Interviewer: An isoleucine on a helix of our target, the ribonuclease VapC, sits ringed by phenylalanines from a 94-residue minibinder.

The target sequence is: MTFLLDVNVLIALIDPGHVAHDDAHAWFAVVGQTAWATCPITENGVIRIVGNPKYPNSPGSPALVMEIVRKLRSLPGHSFWPDDVSLVGSGDIAPTKILTPGQVTDTYLLALAKARGGQLATFDRKLSAAAVTRGNSALHLITTSRS

The starting binder is: DEIAPYRVTVIKDGKEYRGLIIINKKKKRVFGFFLDFEEMYFILMDLDDEDAYKISRFSNKEYGELFLKAVIEVRRRYLNGELKSDKVVLYYDY

How do the two meet?

Designer: That isoleucine is target I68, part of a nonpolar patch with L13, I14, P59, L64, L72 and L75. The binder lays a sheet across the patch, presenting F31, F33 and F42. Target H21, D22, H25, E67 and K71 form a more polar border. The structures and the effects on binding are all computational predictions, not measured in any experiment. Each mutant is compared with the best design so far, the template.

Interviewer: Binder F31, on the third strand, rests against target P59 and I68. What does F31K do?

Designer: The mutant ranks far worse, and the binder cannot be placed on the target with confidence. There are no new contacts to interpret, but burying a charged lysine against proline and isoleucine is probably costly.

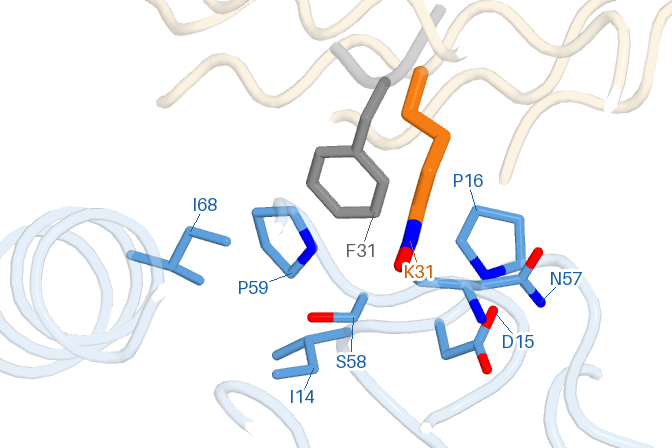
Binder F31K near target P16, P59 and I68, with the old side chain gray, the new one orange and target residues blue. Throughout, dashed lines are the polar contacts of just the one model drawn; the discussion ignores those that don't recur across predictions.

Interviewer: What about F31V together with I3Y, where the binder's first strand touches target G60?

Designer: Predicted binding is much weaker. Binder Y3 lies against target P59 and G60 and hydrogen-bonds to the P53 backbone, while V31 meets target P16 in place of P59 and I68. Binder F42 also loses target I68. I suspect valine underfills the center, though the two substitutions cannot be judged separately.

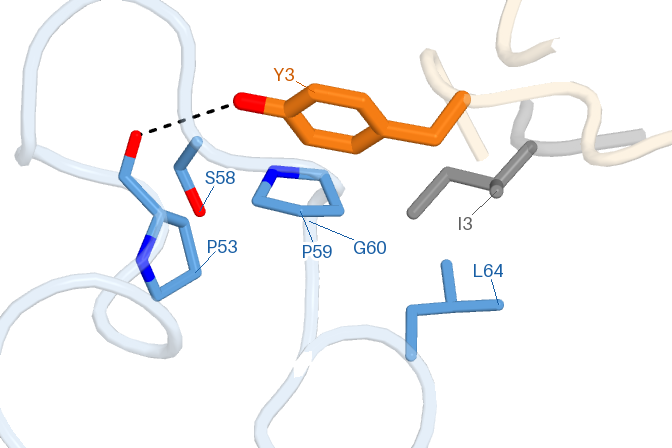
Binder I3Y beside target P53, P59 and G60.

Interviewer: Binder F37 sits in a loop and only grazes target P76. How does F37Y fare?

Designer: It ranks better and becomes the template. The tyrosine merely brushes target L75 and P76. Elsewhere, binder R29 gains a hydrogen bond to target N57 and binder K54 a salt bridge to target D22, while binder L20 eases away from target E67. A hydroxyl may suit this peripheral spot, but the local contacts do not explain the gain.

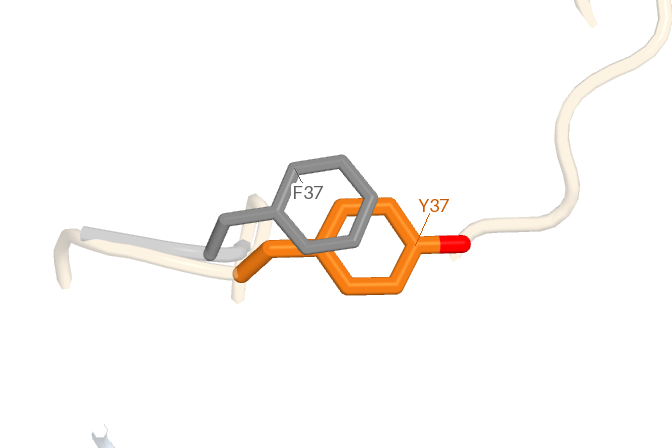
Binder F37Y, with no target residue near enough to be drawn.

Interviewer: On the fourth strand, binder F42 contacts target L13, I14, P16 and I68. What happens with F42W?

Designer: The calculation strongly disfavors it. Tryptophan hydrogen-bonds to the target L13 backbone and reaches H21 and H25, but gives up P16. Binder F31 also shifts from target P59 to P16. The larger ring seems to disturb the neighboring packing by more than a hydrogen bond can repay.

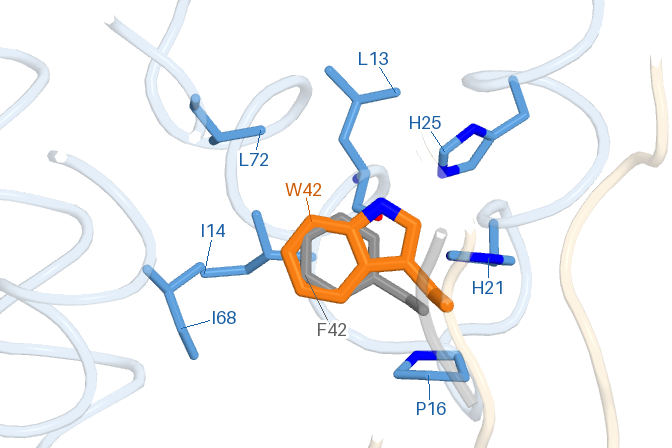
Binder F42W among target L13, I14, P16, H21, H25 and I68.

Interviewer: Binder F33, on the third strand, lies against target I68, K71 and L72. And F33R?

Designer: That ranks far worse, with no reliable bound arrangement. Arginine is long, but it likely makes a poor replacement for a flat nonpolar ring, and it would bring positive charge close to target K71.

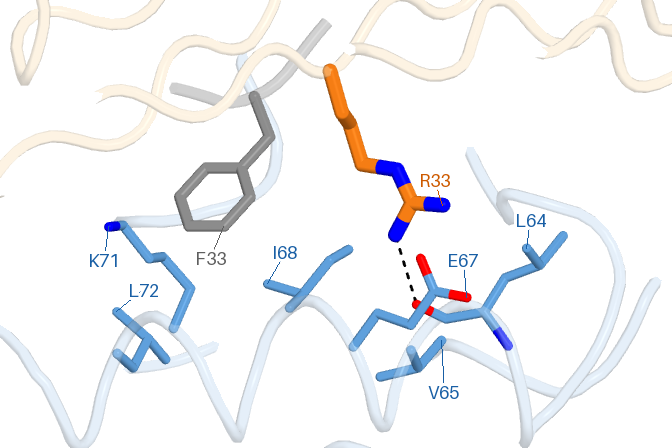
Binder F33R near target E67, I68, K71 and L72.

Interviewer: Take I22V with S56L. Binder I22, on the second strand, touches target P59 and L64, and binder S56 meets target H25 from a loop.

Designer: Predicted binding is weaker. Valine keeps target L64 but loses P59, and leucine touches target D22 as well as H25. Binder K54 loses both its salt bridge and its contact with target P16. Either thinner packing on the strand or crowding at the loop could be responsible.

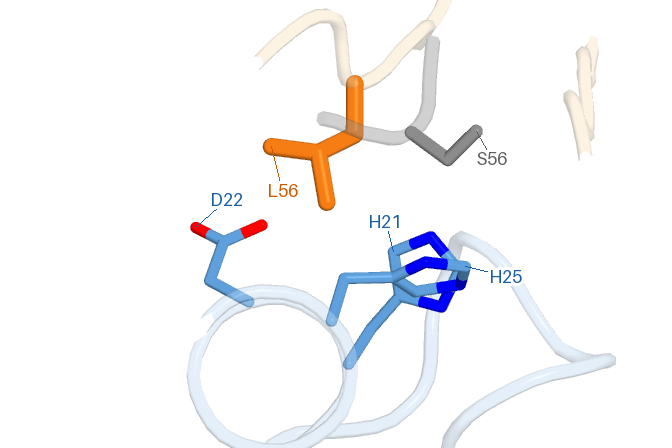
Binder S56L beside target H21, D22 and H25.

Interviewer: Binder L35, on the third strand, contacts target K71 and L75, while the loop residue R57 touches target A26. What comes of L35Y plus R57N?

Designer: The pair is heavily disfavored by the calculation. Tyrosine retains only target K71, asparagine makes no lasting contact, and binder F33 loses target L72. The bulkier ring may fit badly beside F33, although the loss of arginine could also matter.

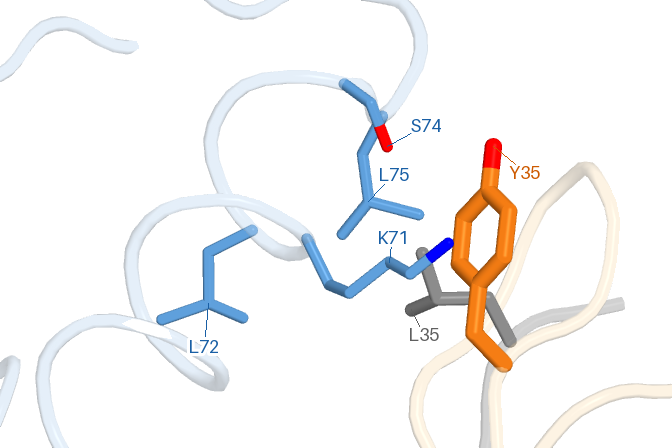
Binder L35Y near target K71, L72, S74 and L75.

Interviewer: Binder M40, on the fourth strand, reaches target L13, H25, F28 and L72. Binder F58, in a loop, has no stable contact. How do M40P and F58Y do?

Designer: This mutant is favored by the calculation, so both substitutions join Y37 in the template. Proline sits against target F28, L72 and L75, while Y58 stays off the target and binder K54 loses its salt bridge. Proline often disrupts strands, but here its compact, rigid ring may fit the patch and steady the nearby loop. Neither substitution can take the credit alone.

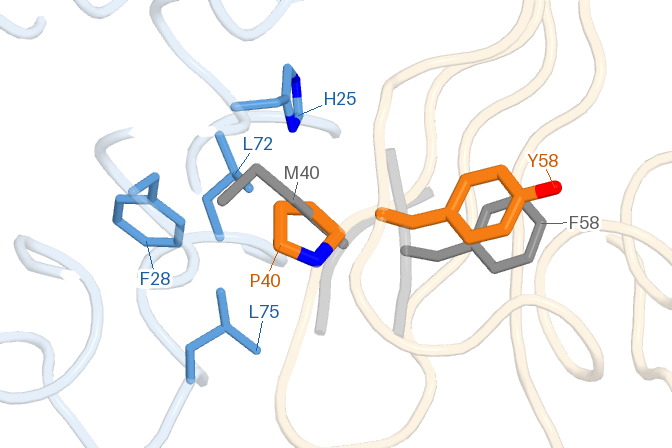
Binder M40P and F58Y, shown with target H25, F28, L72 and L75.

Interviewer: Binder R7, on the first strand, forms a salt bridge with target E67, and the loop residue E38 skims target Q33 and L75. What about R7Y with E38N?

Designer: It ranks about level, and the template stays. Tyrosine leans on target E67 and hydrogen-bonds to it, plausibly making up for the salt bridge. The asparagine remains at the fringe of the interface.

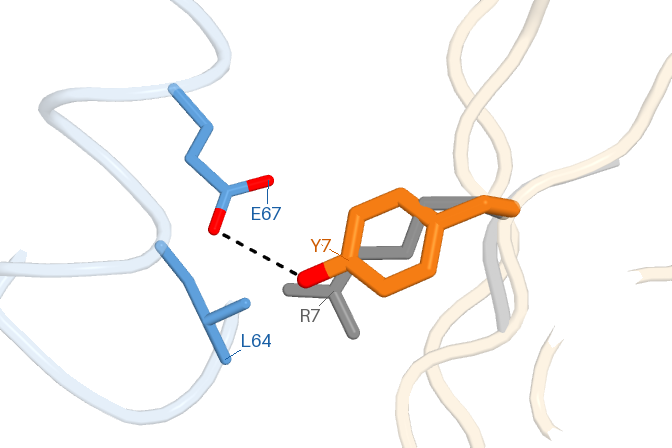
Binder R7Y beside target L64 and E67.

Interviewer: Suppose E38N comes instead with Y63F, at a binder helix position that has no steady hold on the target.

Designer: Predicted binding is essentially unchanged, so neither is kept. Binder N38 again brushes target F28, Q33, L75 and P76, and F63 stays out of the interface. Both positions probably lie too far out for these substitutions to matter much.

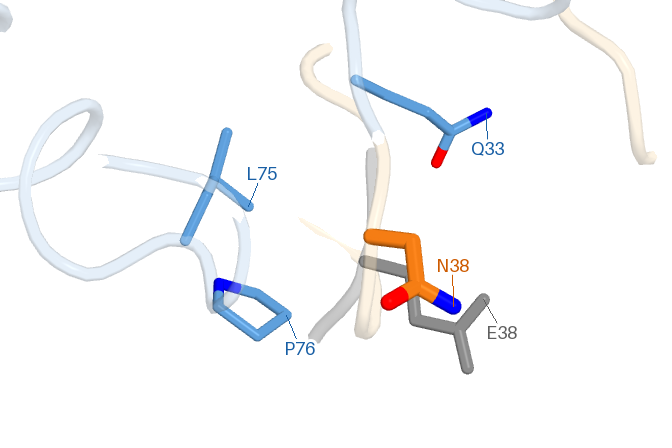
Binder E38N near target Q33, L75 and P76.

Interviewer: Binder L20, on the second strand, lightly touches target L64, E67 and I68. What if L20M accompanies F33A, at the ring over target I68, K71 and L72?

Designer: The mutant ranks worse. Methionine settles against target E67, but alanine has no consistent contact. Binder L35 moves from target L75 toward I68, and binder K27 loses its hydrogen bond to the target Y55 backbone. The gap left by the ring is the likelier cause, though L20M is not isolated.

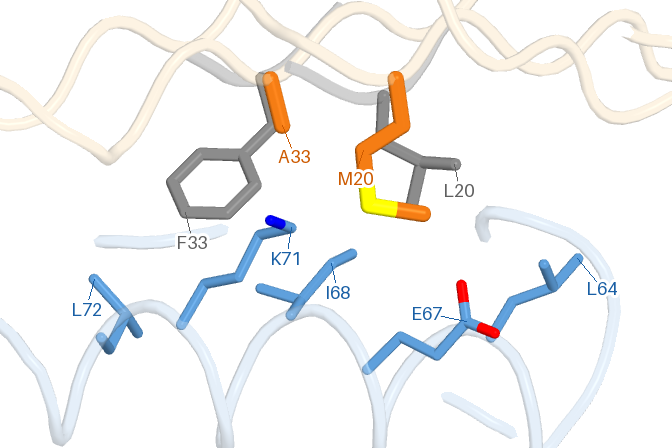
Binder L20M and F33A facing target L64, E67, I68, K71 and L72.

Interviewer: And F33N at that same ring, paired with R29H, where the binder's third strand now just grazes target N57?

Designer: Weaker binding is predicted. Histidine skims target P56 and N57, asparagine hardly reaches target I68, and binder L35 again loses target L75. A small polar side chain probably cannot cover the surface that phenylalanine does, though R29H may contribute.

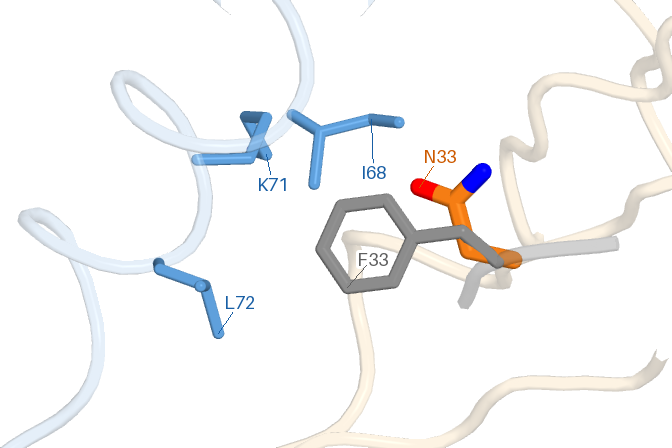
Binder F33N near target I68, K71 and L72.

Interviewer: Binder S56 rests against target H25. What does S56T do by itself?

Designer: The calculation has no real preference, so serine stays. Threonine keeps target H25 and hydrogen-bonds to H21. Binder K54 regains its salt bridge to target D22, while binder P40 loses target L75. Polar contacts at the rim may earn little because they replace interactions with water.

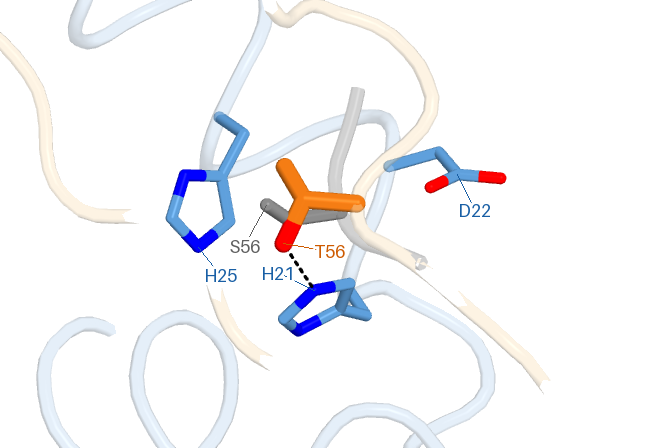
Binder S56T beside target H21, D22 and H25.

Interviewer: Binder F42 now touches target L13, I14, P16, H25, I68 and L72, and binder I22 still meets target P59 and L64. How does I22L with F42L compare?

Designer: It ranks far worse, and the model finds no trustworthy placement. Both substitutions preserve nonpolar character, so shape appears to matter. Leucine may be too small to fill the space of F42, and I22L removes a beta-branched residue well suited to a strand. Their shares are unknown.

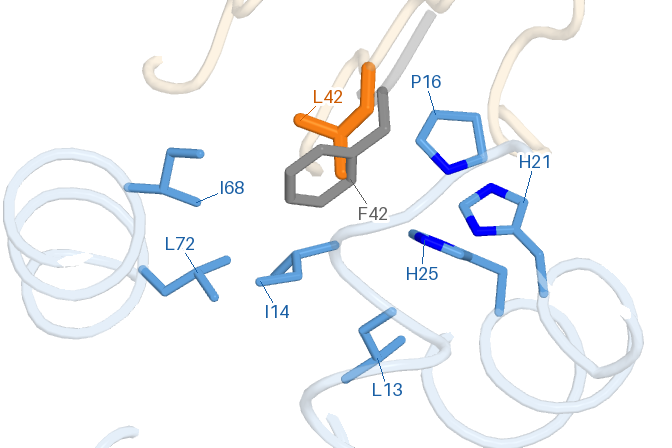
Binder F42L among target L13, I14, P16, H25, I68 and L72.

Interviewer: Consider L35R with I55E. Binder L35 lies on target K71 and L75, and I55, on the fifth strand, scarcely meets target D22.

Designer: The calculation disfavors this pair. Arginine hydrogen-bonds to target S74 and keeps L75 but loses K71, while glutamate only brushes target H21 and D22. Each new charge is near a like charge on the target, so repulsion is plausible at either site.

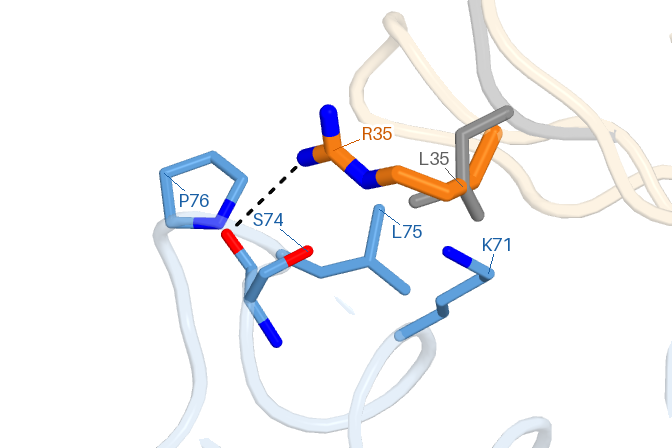
Binder L35R near target K71, S74, L75 and P76.

Interviewer: What about R7Y with L20Q? That involves the binder's salt bridge to target E67 and its light contact with target L64, E67 and I68.

Designer: The ranking hardly moves, and the template is retained. Tyrosine again rests on target E67 and hydrogen-bonds to it, and glutamine hydrogen-bonds to target E67 and K71. This charged border seems to accept neutral polar partners without rewarding them.

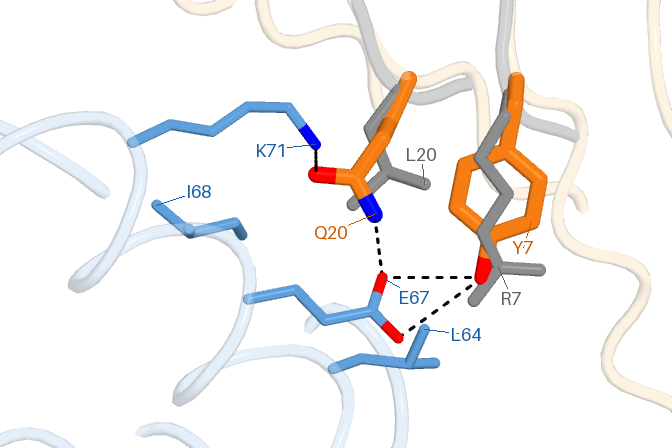
Binder L20Q and R7Y beside target L64, E67, I68 and K71.

Interviewer: Binder F33 covers target I68, K71 and L72, and binder P40 meets target F28, L72 and L75. What follows from F33H with P40I?

Designer: Predicted binding weakens. Histidine touches target E67, I68 and K71, and isoleucine touches K71, so neither holds L72. Binder P5 also loses target L64, and binder L35 loses target L75. Poorer coverage of the nonpolar patch is a likely reason, and either substitution could cause it.

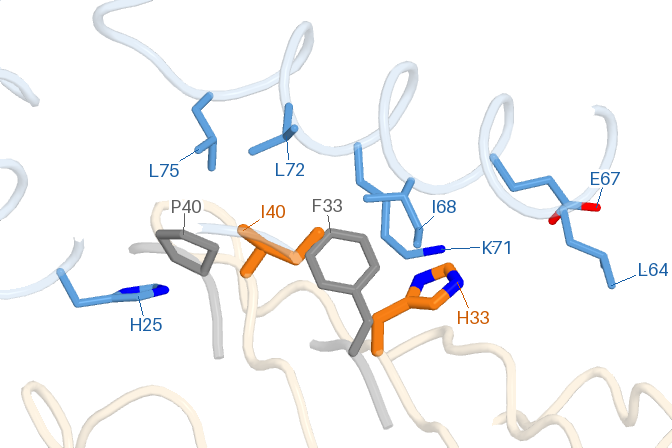
Binder F33H and P40I with target E67, I68, K71, L72 and L75.

Interviewer: How about F31T with I43M? Binder F31 sits on target P59 and I68, while I43, on the fourth strand, only grazes target P16.

Designer: That mutant ranks much worse. Threonine makes no sustained contact, and methionine remains marginal at target P16. Binder K54 recovers its salt bridge to target D22, evidently without compensating. The missing ring is the probable cause, in line with the other F31 mutants, though I43M is not tested alone.

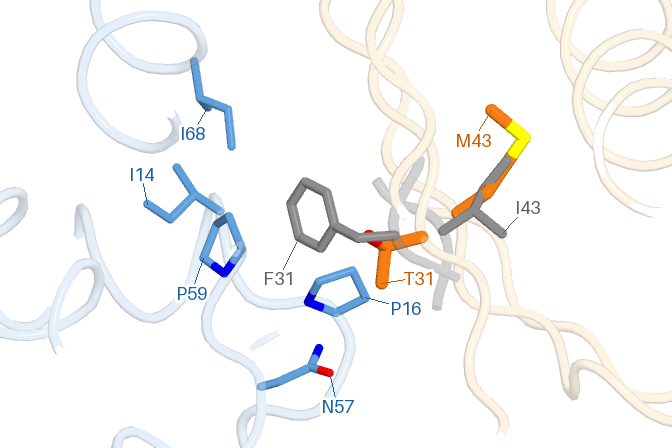
Binder F31T and I43M near target I14, P16, N57, P59 and I68.

Interviewer: Which design comes out best overall?

Designer: The one carrying F37Y, M40P and F58Y. It ranks far better than the start, and its interface is predicted with confidence.

Its sequence is: DEIAPYRVTVIKDGKEYRGLIIINKKKKRVFGFFLDYEEPYFILMDLDDEDAYKISRYSNKEYGELFLKAVIEVRRRYLNGELKSDKVVLYYDY

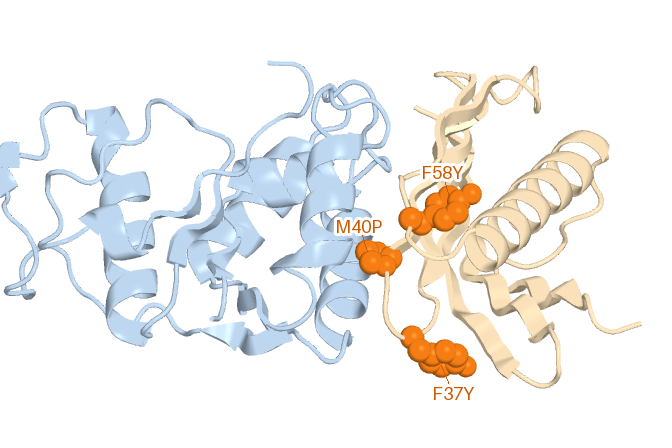
The final complex, with the target pale blue, the binder pale orange, and the F37Y, M40P and F58Y side chains as orange spheres.

Interviewer: So what does this target want from a binder?

Designer: The predictions favor a sheet with phenylalanines at binder positions 31, 33 and 42, fitted around target I68 and its nonpolar neighbors. Every mutant that replaces one ranks lower, whether the replacement is charged, polar, smaller or larger, although many carry a second substitution. Beside those rings, the favored binder keeps aliphatic I22 against target P59 and L64, and L35 against target K71 and L75. It also has tyrosine at 37 and a compact proline at 40, the latter supported only together with Y58.

At the rim, binder R7 pairs with target E67 and binder K27 hydrogen-bonds to the target backbone. The polar alternatives tried at binder positions 7, 20, 38 and 56 are tolerated without predicted gain. The calculations argue against putting charge into the nonpolar center, changing the size of its rings, or giving up close packing for an extra hydrogen bond.